Scientist: How does a small binder cover a patch of exposed aromatic and aliphatic side chains while accommodating the lysines and polar groups around it? That is the problem on this HTH arsR-type domain-containing protein from Rickettsiaceae bacterium 4572_127.

The target is: MYSINTNFNVIFKAISYKTRTDILKLISKQNNLCLMDLTEKLKMGKQTLEFHLKILKSAGLIISKRSKEKILLSCNKKQINSCFKEFTKFIN

The starting 71-residue minibinder is: MSSEQLEKIIKLFEFQIEEAKEEVKRFPTKELKRFLRILEAIVEVLKKAKKNGSTDEEIEDNVFDAMLNVQ

The two are predicted to dock like this:
């Protein structure tokens, strides 16, 4: 990937695969989705979905919260401005 | 984010776009073409934000939406 900075390169790799943006769209439209909800809605196996979620989480694009016996997923839009702010601090 | 900071980010993304265009010519994969379209969508959002004086929150939302809605 081309160098803007490390965090943006990780983000771009994560979303260059359309499947992962489909996952993000679903999470962004609906609150309180858990892993089971996503497997059913995407018609995707659990292991395949967990692989993609790991990539999205590593890029900082999703947040997981434990609620009772479930892990709930949400989008982290703040990662975008965090990357911009990190870049501007570095070049200051 | 100041207008000066925003312009520096736009120029960095424009440089990245030109490099991505050359790579697409050599390796026209769906993923690399999508990467290029994402960069272009982000730059358009940033240029509008600079022109309109958008808040950091508006930029965050619009960039996120642009990235997700690329075909």
């Amino acid at each position: 990937m081309y160098s803007i900075n490390t965090n943006f390169n990780v983000i771009f790799k994560a979303i260059s695969y359309k499947t992962r943006t489909d996952i993000l769209k679903l999470i962004s439209k609906q609150n309180n989705l858990c892993l089971m909800d996503l497997t059913e809605k995407l018609k995707m196996g659990k292991q395949t979905l967990e692989f993609h979620l790991k990539i999205l989480k590593s890029a900082g694009l999703i947040i997981s919260k434990r609620s009772k016996e479930k892990i709930l997923l949400s989008c982290n839009k703040k990662q975008i401005n965090s990357c911009f702010k990190e870049f501007t601090k570095f070049i200051n | 984010m100041s207008s000066e900071q925003l312009e520096k980010i736009i120029k960095l993304f424009e440089f990245q776009i030109e490099e991505a265009k050359e790579e697409v010519k050599r390796f026209p994969t769906k993923e690399l073409k999508r990467f290029l379209r994402i960069l272009e969508a982000i730059v358009e959002v940033l240029k509008k934000a600079k022109k309109n004086g958008s808040t950091d929150e508006e930029i965050e939302d619009n960039v996120f939406d642009a990235m997700l809605n690329v075909q």

Colleague: The binder lays three helices against it, chiefly around the target's F12, I15, I80, F84 and F87. All structures and binding effects here are predictions, not experimental measurements.

Scientist: Take E23F+L39M in the binder. E23 has no steady partner, and L39 rests on the target's F12.

Colleague: The modelled interface deteriorates, so the starting sequence remains the working design. M39 still meets F12 and F23 finds no partner, while binder D56 loses its hydrogen bond to target N81. The local contacts don't explain the decline.

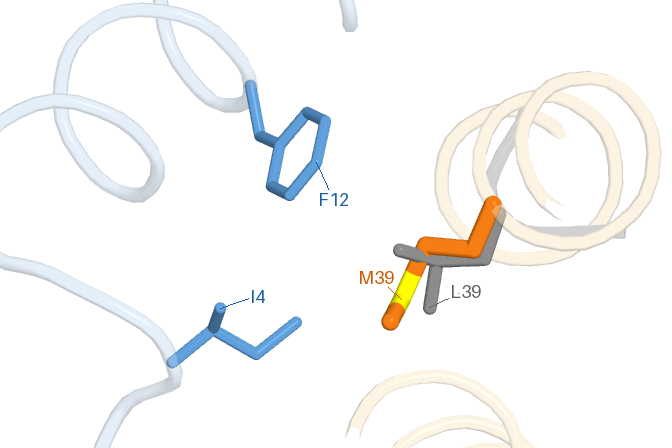
L39M beside target I4 and F12, with the old side chain gray, the new one orange and target residues blue. Each close-up shows one of several predicted models, with close polar atoms joined by dashes; some don't hold up in repeat predictions, and the text doesn't count them.

Scientist: What about E19T+E31Q? E19 grazes the target's Y2, and E31 its S16 and Y17.

Colleague: The modelled interface is essentially unchanged, and neither edit is kept. T19 brushes target M1 and Q31 settles against S16, apparently too peripheral to matter much.

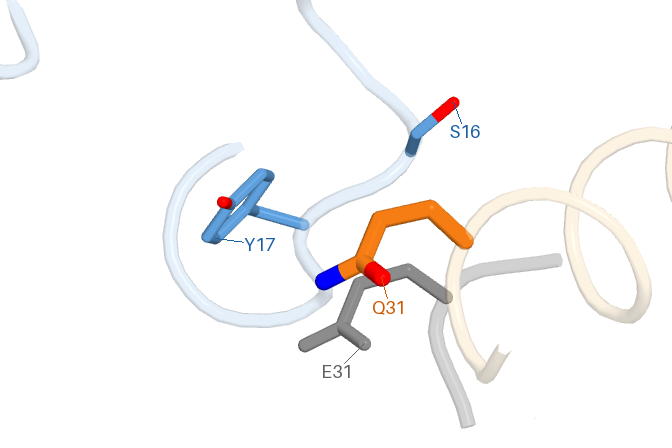
E31Q near target S16 and Y17.

Scientist: And E60D+D61N? E60 lies against target K77, K78 and N81, hydrogen-bonding to the last two. D61 forms a salt bridge with K77.

Colleague: Here the modelled interface deteriorates. D60 pairs with target K85 and bonds to N81 through its backbone, while N61 hydrogen-bonds to K77. Shorter reach and the lost charge pair with K77 could both contribute.

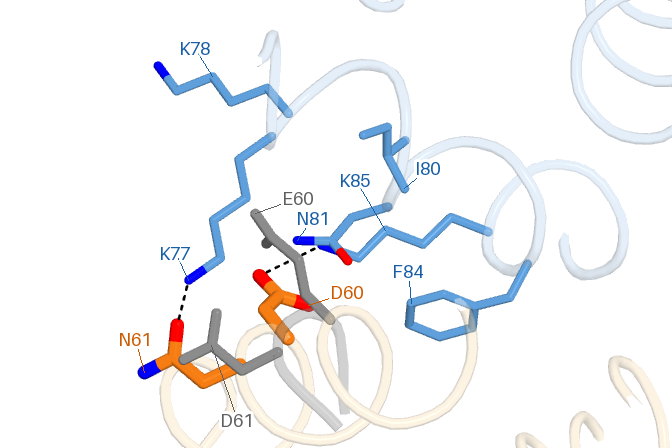
E60D+D61N among target K77, K78, N81 and K85.

Scientist: Consider F35R+L68I. F35 covers target F12. L68 touches T21, L24 and K25, with a backbone hydrogen bond to K25.

Colleague: The modelled interface improves, and this mutant becomes the working design. R35 still lies on F12, I68 keeps L24 and K25, and binder D65 gains a salt bridge with target K77. Arginine's hydrocarbon stem may replace the ring while its tip stays solvated, though neither edit can be credited separately.

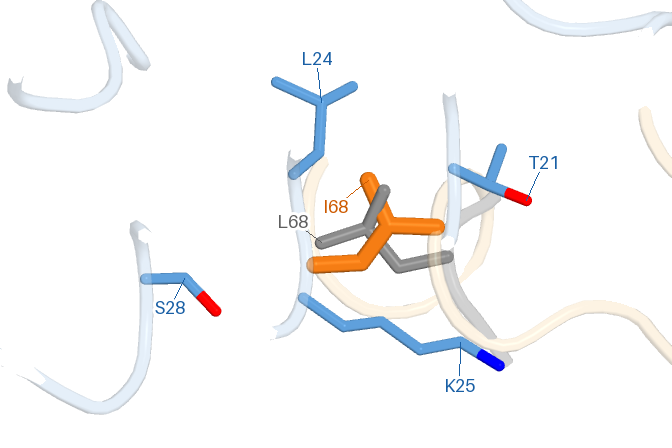
L68I beside target T21, L24 and K25.

Scientist: How does Q5K+M67L fare? Q5 currently has no stable contact, while M67 nestles among target I11, I15 and I80.

Colleague: The modelled interface deteriorates sharply. K5 hydrogen-bonds to the backbone of target T88, but L67 touches F8, F12 and I15, leaving I11 and I80. Branched leucine may fit less well than slender, flexible methionine.

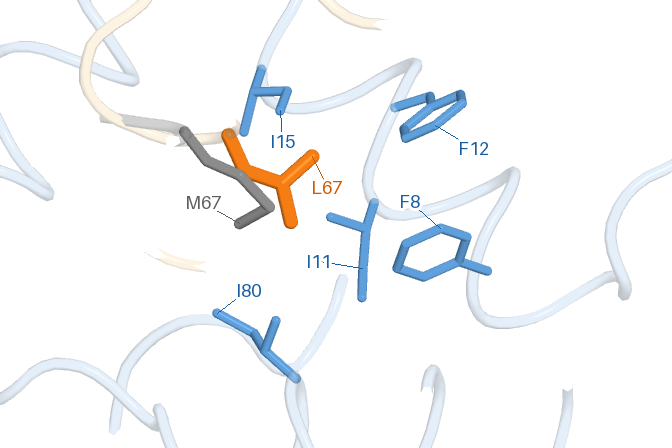
L67 from the M67L edit, amid target F8, I11, F12, I15 and I80.

Scientist: Then R35S+V63F? R35 lies on target F12, and V63 against I80 and F84.

Colleague: A large deterioration of the modelled interface follows. S35 retains F12, while F63 exchanges I80 for F8. Binder I9 loses target F84 and I42 loses F12, suggesting that the ring may push neighbouring packing apart.

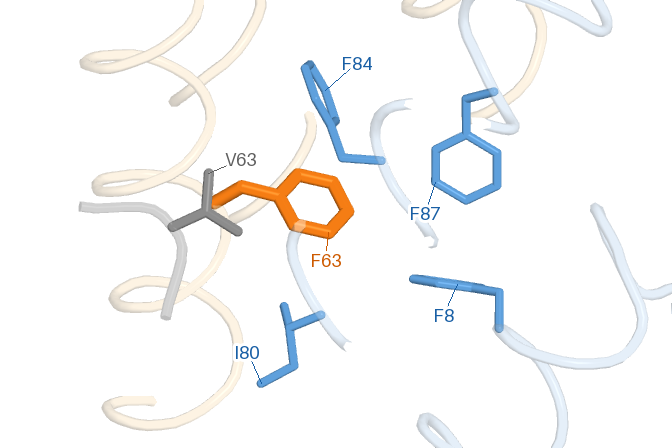
V63F with target F8, I80 and F84.

Scientist: What happens with L12M+Q16Y? The binder's L12 touches target F87, and Q16 has no consistent partner.

Colleague: The modelled interface holds about level, so the working design stands. M12 keeps F87 and Y16 reaches target I4. An added contact need not bring a net gain.

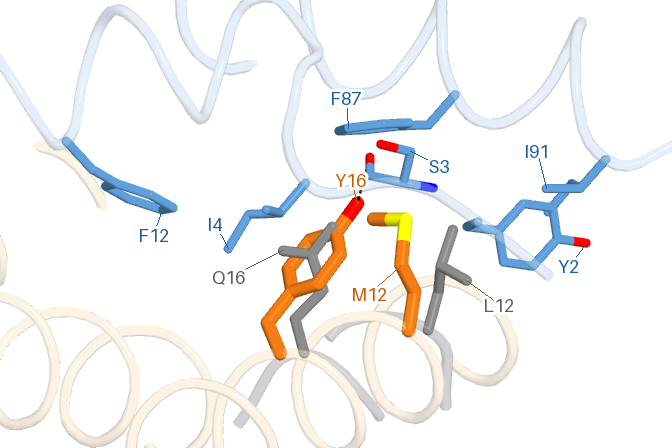
L12M+Q16Y near target I4 and F87.

Scientist: Take L46V+F64Q. L46 meets target F84, and F64 spans C75, K77 and I80.

Colleague: The modelled interface deteriorates badly. V46 still reaches F84, but Q64 loses C75, and binder E60 slips off both target K77 and K78. A polar amide probably cannot replace the ring's broad nonpolar face.

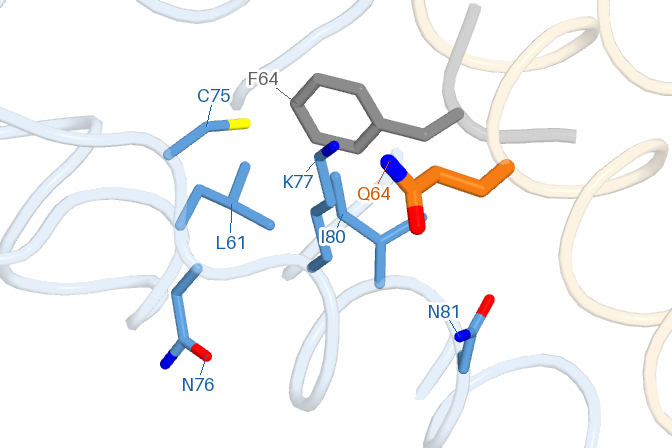
F64Q beside target C75, K77 and I80.

Scientist: And V63K+D65H? V63 contacts target I80 and F84, while D65 pairs with K77.

Colleague: This mutant's modelled interface deteriorates heavily. K63 keeps only F84, H65 scarcely reaches K77, and binder I9 and L46 both leave F84. Putting charge into a greasy patch and losing a salt bridge are both plausible costs.

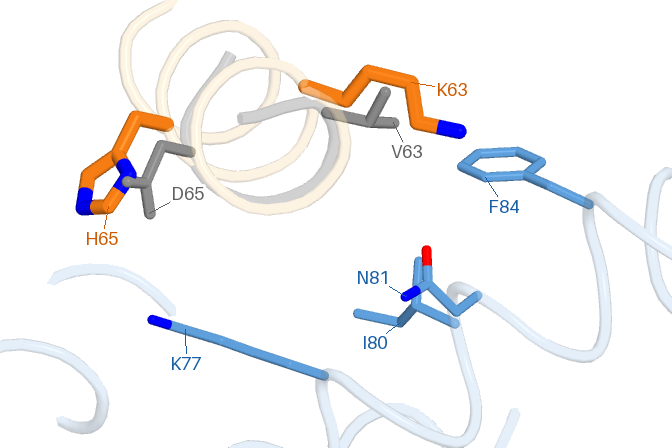
V63K+D65H near target K77, I80 and F84.

Scientist: What of L39M+F64T? L39 sits on target F12, and F64 on C75, K77 and I80.

Colleague: The modelled interface deteriorates greatly. M39 retains F12, and T64 gains a hydrogen bond to target N81 but gives up C75. That bond may be poor compensation for the ring, although L39M also features in an earlier decline.

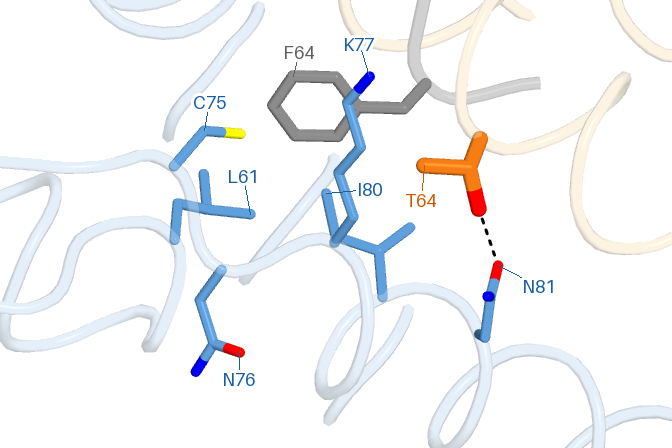
F64T among target C75, K77, I80 and N81.

Scientist: Consider L12I+I38A. Binder L12 rests on target F87, and I38 on F12 and I15.

Colleague: With these the modelled interface improves, giving a new working design. I12 keeps F87, and A38 touches just F12. Binder M1 gains target F84 and T88, while R34 shifts its backbone partner from target I15 to S16. Less bulk may let the helices settle differently, but the edits' shares are unresolved.

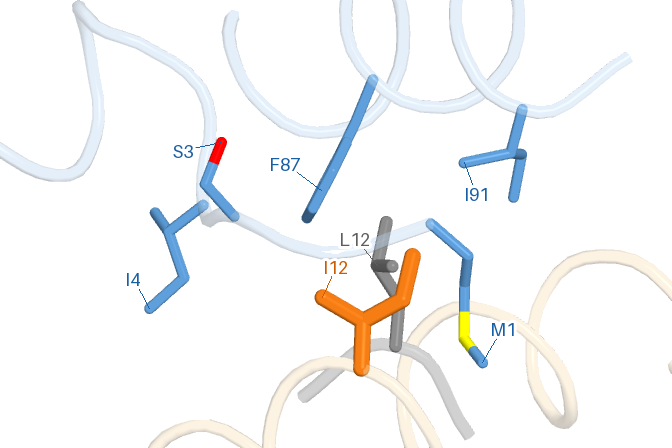
L12I near target I4, F87 and I91.

Scientist: How about R34E+D61N? R34 lies along target S16 and K18, hydrogen-bonding to the S16 backbone and T21. D61 now only skims K77.

Colleague: The modelled interface deteriorates steeply. E34 hardly touches S16, and N61 stays marginal. The likelier cause is losing arginine's reach and hydrogen-bond donors, since glutamate cannot donate to a backbone carbonyl.

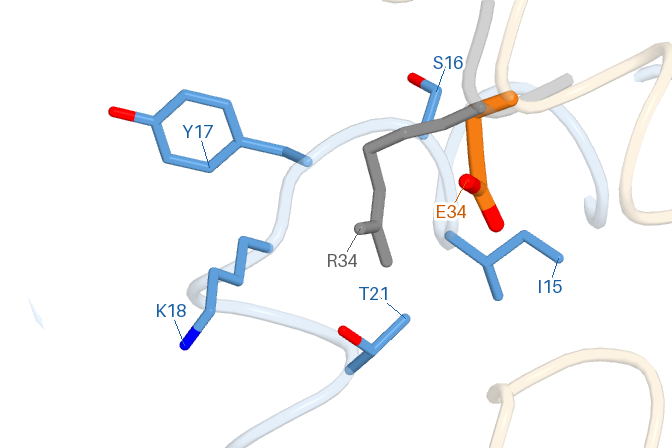
R34E beside target S16, K18 and T21.

Scientist: Then I42T+E60Q? I42 touches target F12. E60 contacts K77, K78 and N81, with a hydrogen bond to N81.

Colleague: The modelled interface improves, and both edits enter the working design. T42 and Q60 keep those neighbours, though the hydrogen bond goes. Binder F13 gains target F12, I9 gains I91, and E31 gains Y17. The benefit may come from this wider repacking. Unlike aspartate, glutamine preserves glutamate's length, which may matter more than charge.

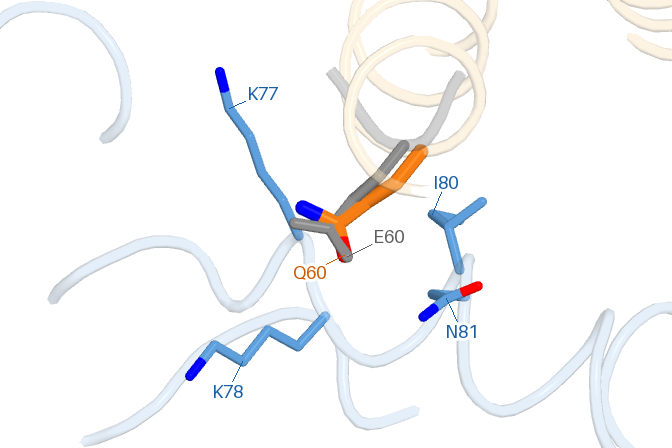
E60Q against target K77, K78 and N81.

Scientist: What does E31K+F64L do? E31 lies against target S16 and Y17, and F64 against C75, K77 and I80.

Colleague: The modelled interface deteriorates substantially. K31 keeps its neighbours, but L64 retains only K77. Hydrophobicity alone seems insufficient at 64, though the charge reversal beside target K18 could also hurt.

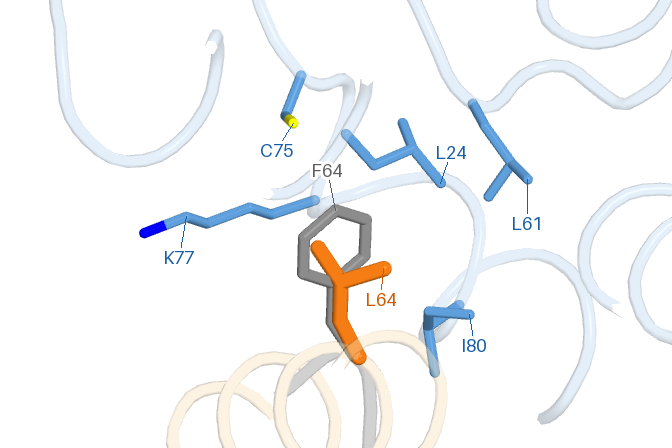
F64L near target C75, K77 and I80.

Scientist: And Q16N+I68F? Q16 now touches target I4, while I68 meets L24 and K25.

Colleague: There is a marked deterioration in the modelled interface. N16 keeps I4. F68 retains L24 but trades K25 for target I15 and L61, and binder F64 loses I80. The larger ring may crowd its neighbour out of place.

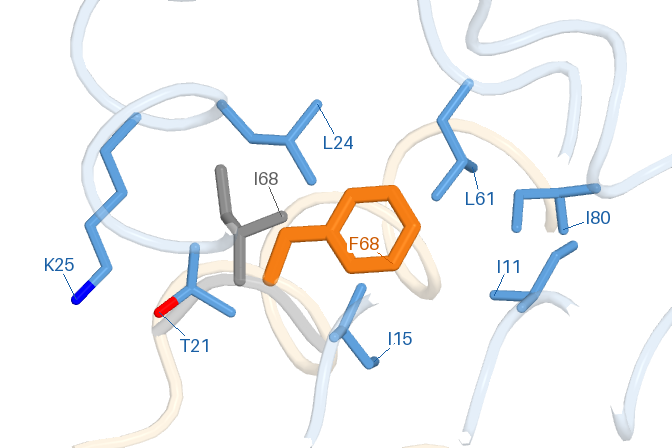
I68F among target I15, L24, K25 and L61.

Scientist: Take Q60L+I68N. Q60 lies along target K77, K78 and N81, and I68 on L24 and K25.

Colleague: The modelled interface deteriorates so far that no reliable arrangement emerges, leaving no contacts to interpret. Leucine at a polar rim and asparagine against the target's L24 could each be mismatched.

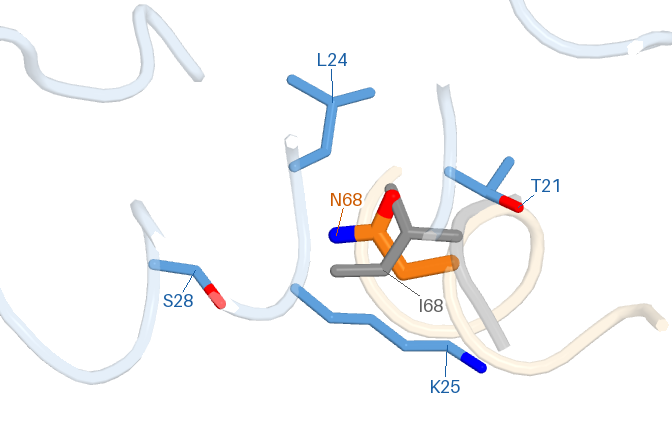
I68N laid onto the earlier design's pose, near target L24 and K25.

Scientist: What about R34F+F64Y? R34 hydrogen-bonds to target S16 and T21 and touches K18. F64 covers C75, K77 and I80.

Colleague: The modelled interface deteriorates considerably. Y64 preserves the ring's contacts, whereas F34 merely leans on S16. As with glutamate at 34, the lost hydrogen bonds look responsible, though tyrosine's hydroxyl may also carry a cost.

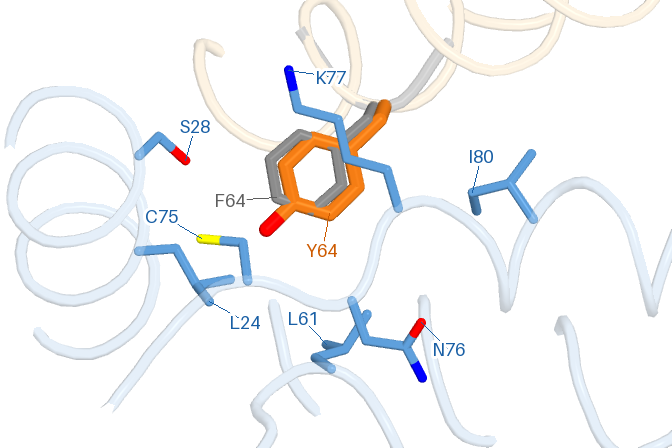
F64Y beside target C75, K77 and I80.

Scientist: Consider L46M+I68E. L46 contacts target F84, and I68 contacts L24 and K25.

Colleague: The modelled interface deteriorates drastically, and the binder's placement becomes uncertain. Glutamate might seem suited to K25, but shedding water to sit against L24 is probably expensive. M46's part is unknown.

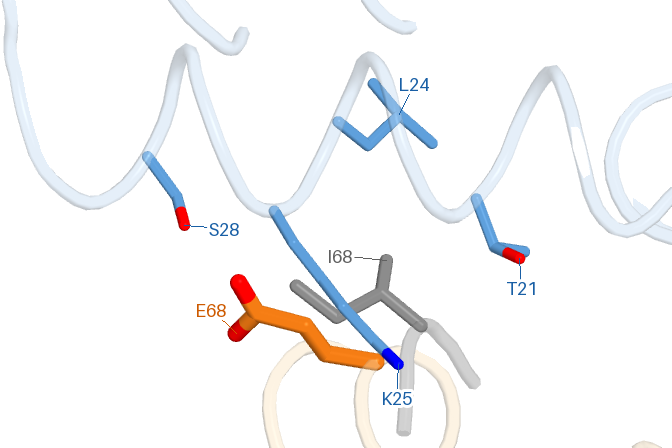
I68E superimposed on the earlier design's pose, with target L24 and K25.

Scientist: And L46E+I68Q, again replacing the partners of target F84 and of L24 and K25?

Colleague: The modelled interface deteriorates severely, with no trustworthy pose. Both edits put polar groups where hydrocarbon meets hydrocarbon, so either could be responsible.

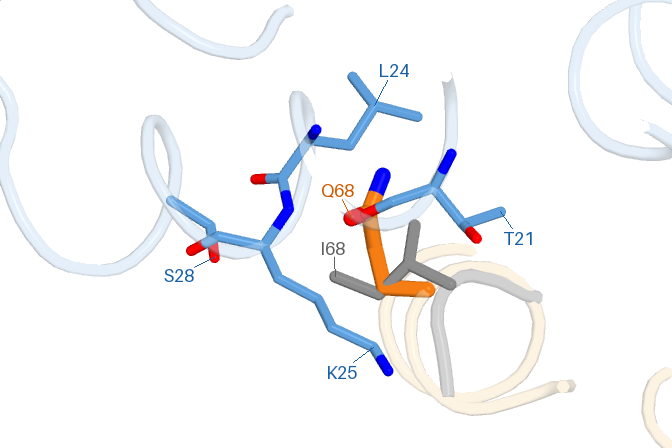
I68Q placed on the earlier design's pose, beside target L24 and K25.

Scientist: Which design comes out best?

Colleague: The one carrying F35R+L68I, L12I+I38A and I42T+E60Q. Its modelled interface improves greatly over the start and is predicted with confidence.

Its sequence is: MSSEQLEKIIKIFEFQIEEAKEEVKRFPTKELKRRLRALEATVEVLKKAKKNGSTDEEIQDNVFDAMINVQ

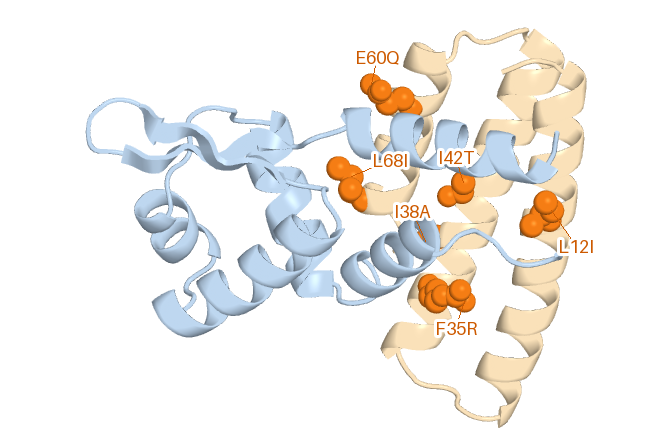
The final complex, with the target pale blue, the binder pale orange and side chains that differ from the start as orange spheres.

Scientist: So what does this target want from a binder?

Colleague: The predictions favor closely fitted nonpolar packing along the binder's third helix: compact V63 on target I80 and F84, flexible M67 reaching I11 and I15, F64's ring across C75, K77 and I80, and aliphatic I68 on L24 and K25. Binder I9, I12, F13 and L46 add hydrophobic cover around the target's F84 and F87. Its F12 accepts small A38 and T42 alongside L39 and the stem of R35.

At the rim, they favor a long hydrogen-bond donor at binder 34 for target S16 and T21, a long polar side chain at 60, and an acid at 65 for K77. They disfavor rings or polar groups at 63 and 68, smaller side chains at 64, branching at 67 and losing R34. Because the edits come in pairs, each preference remains an inference.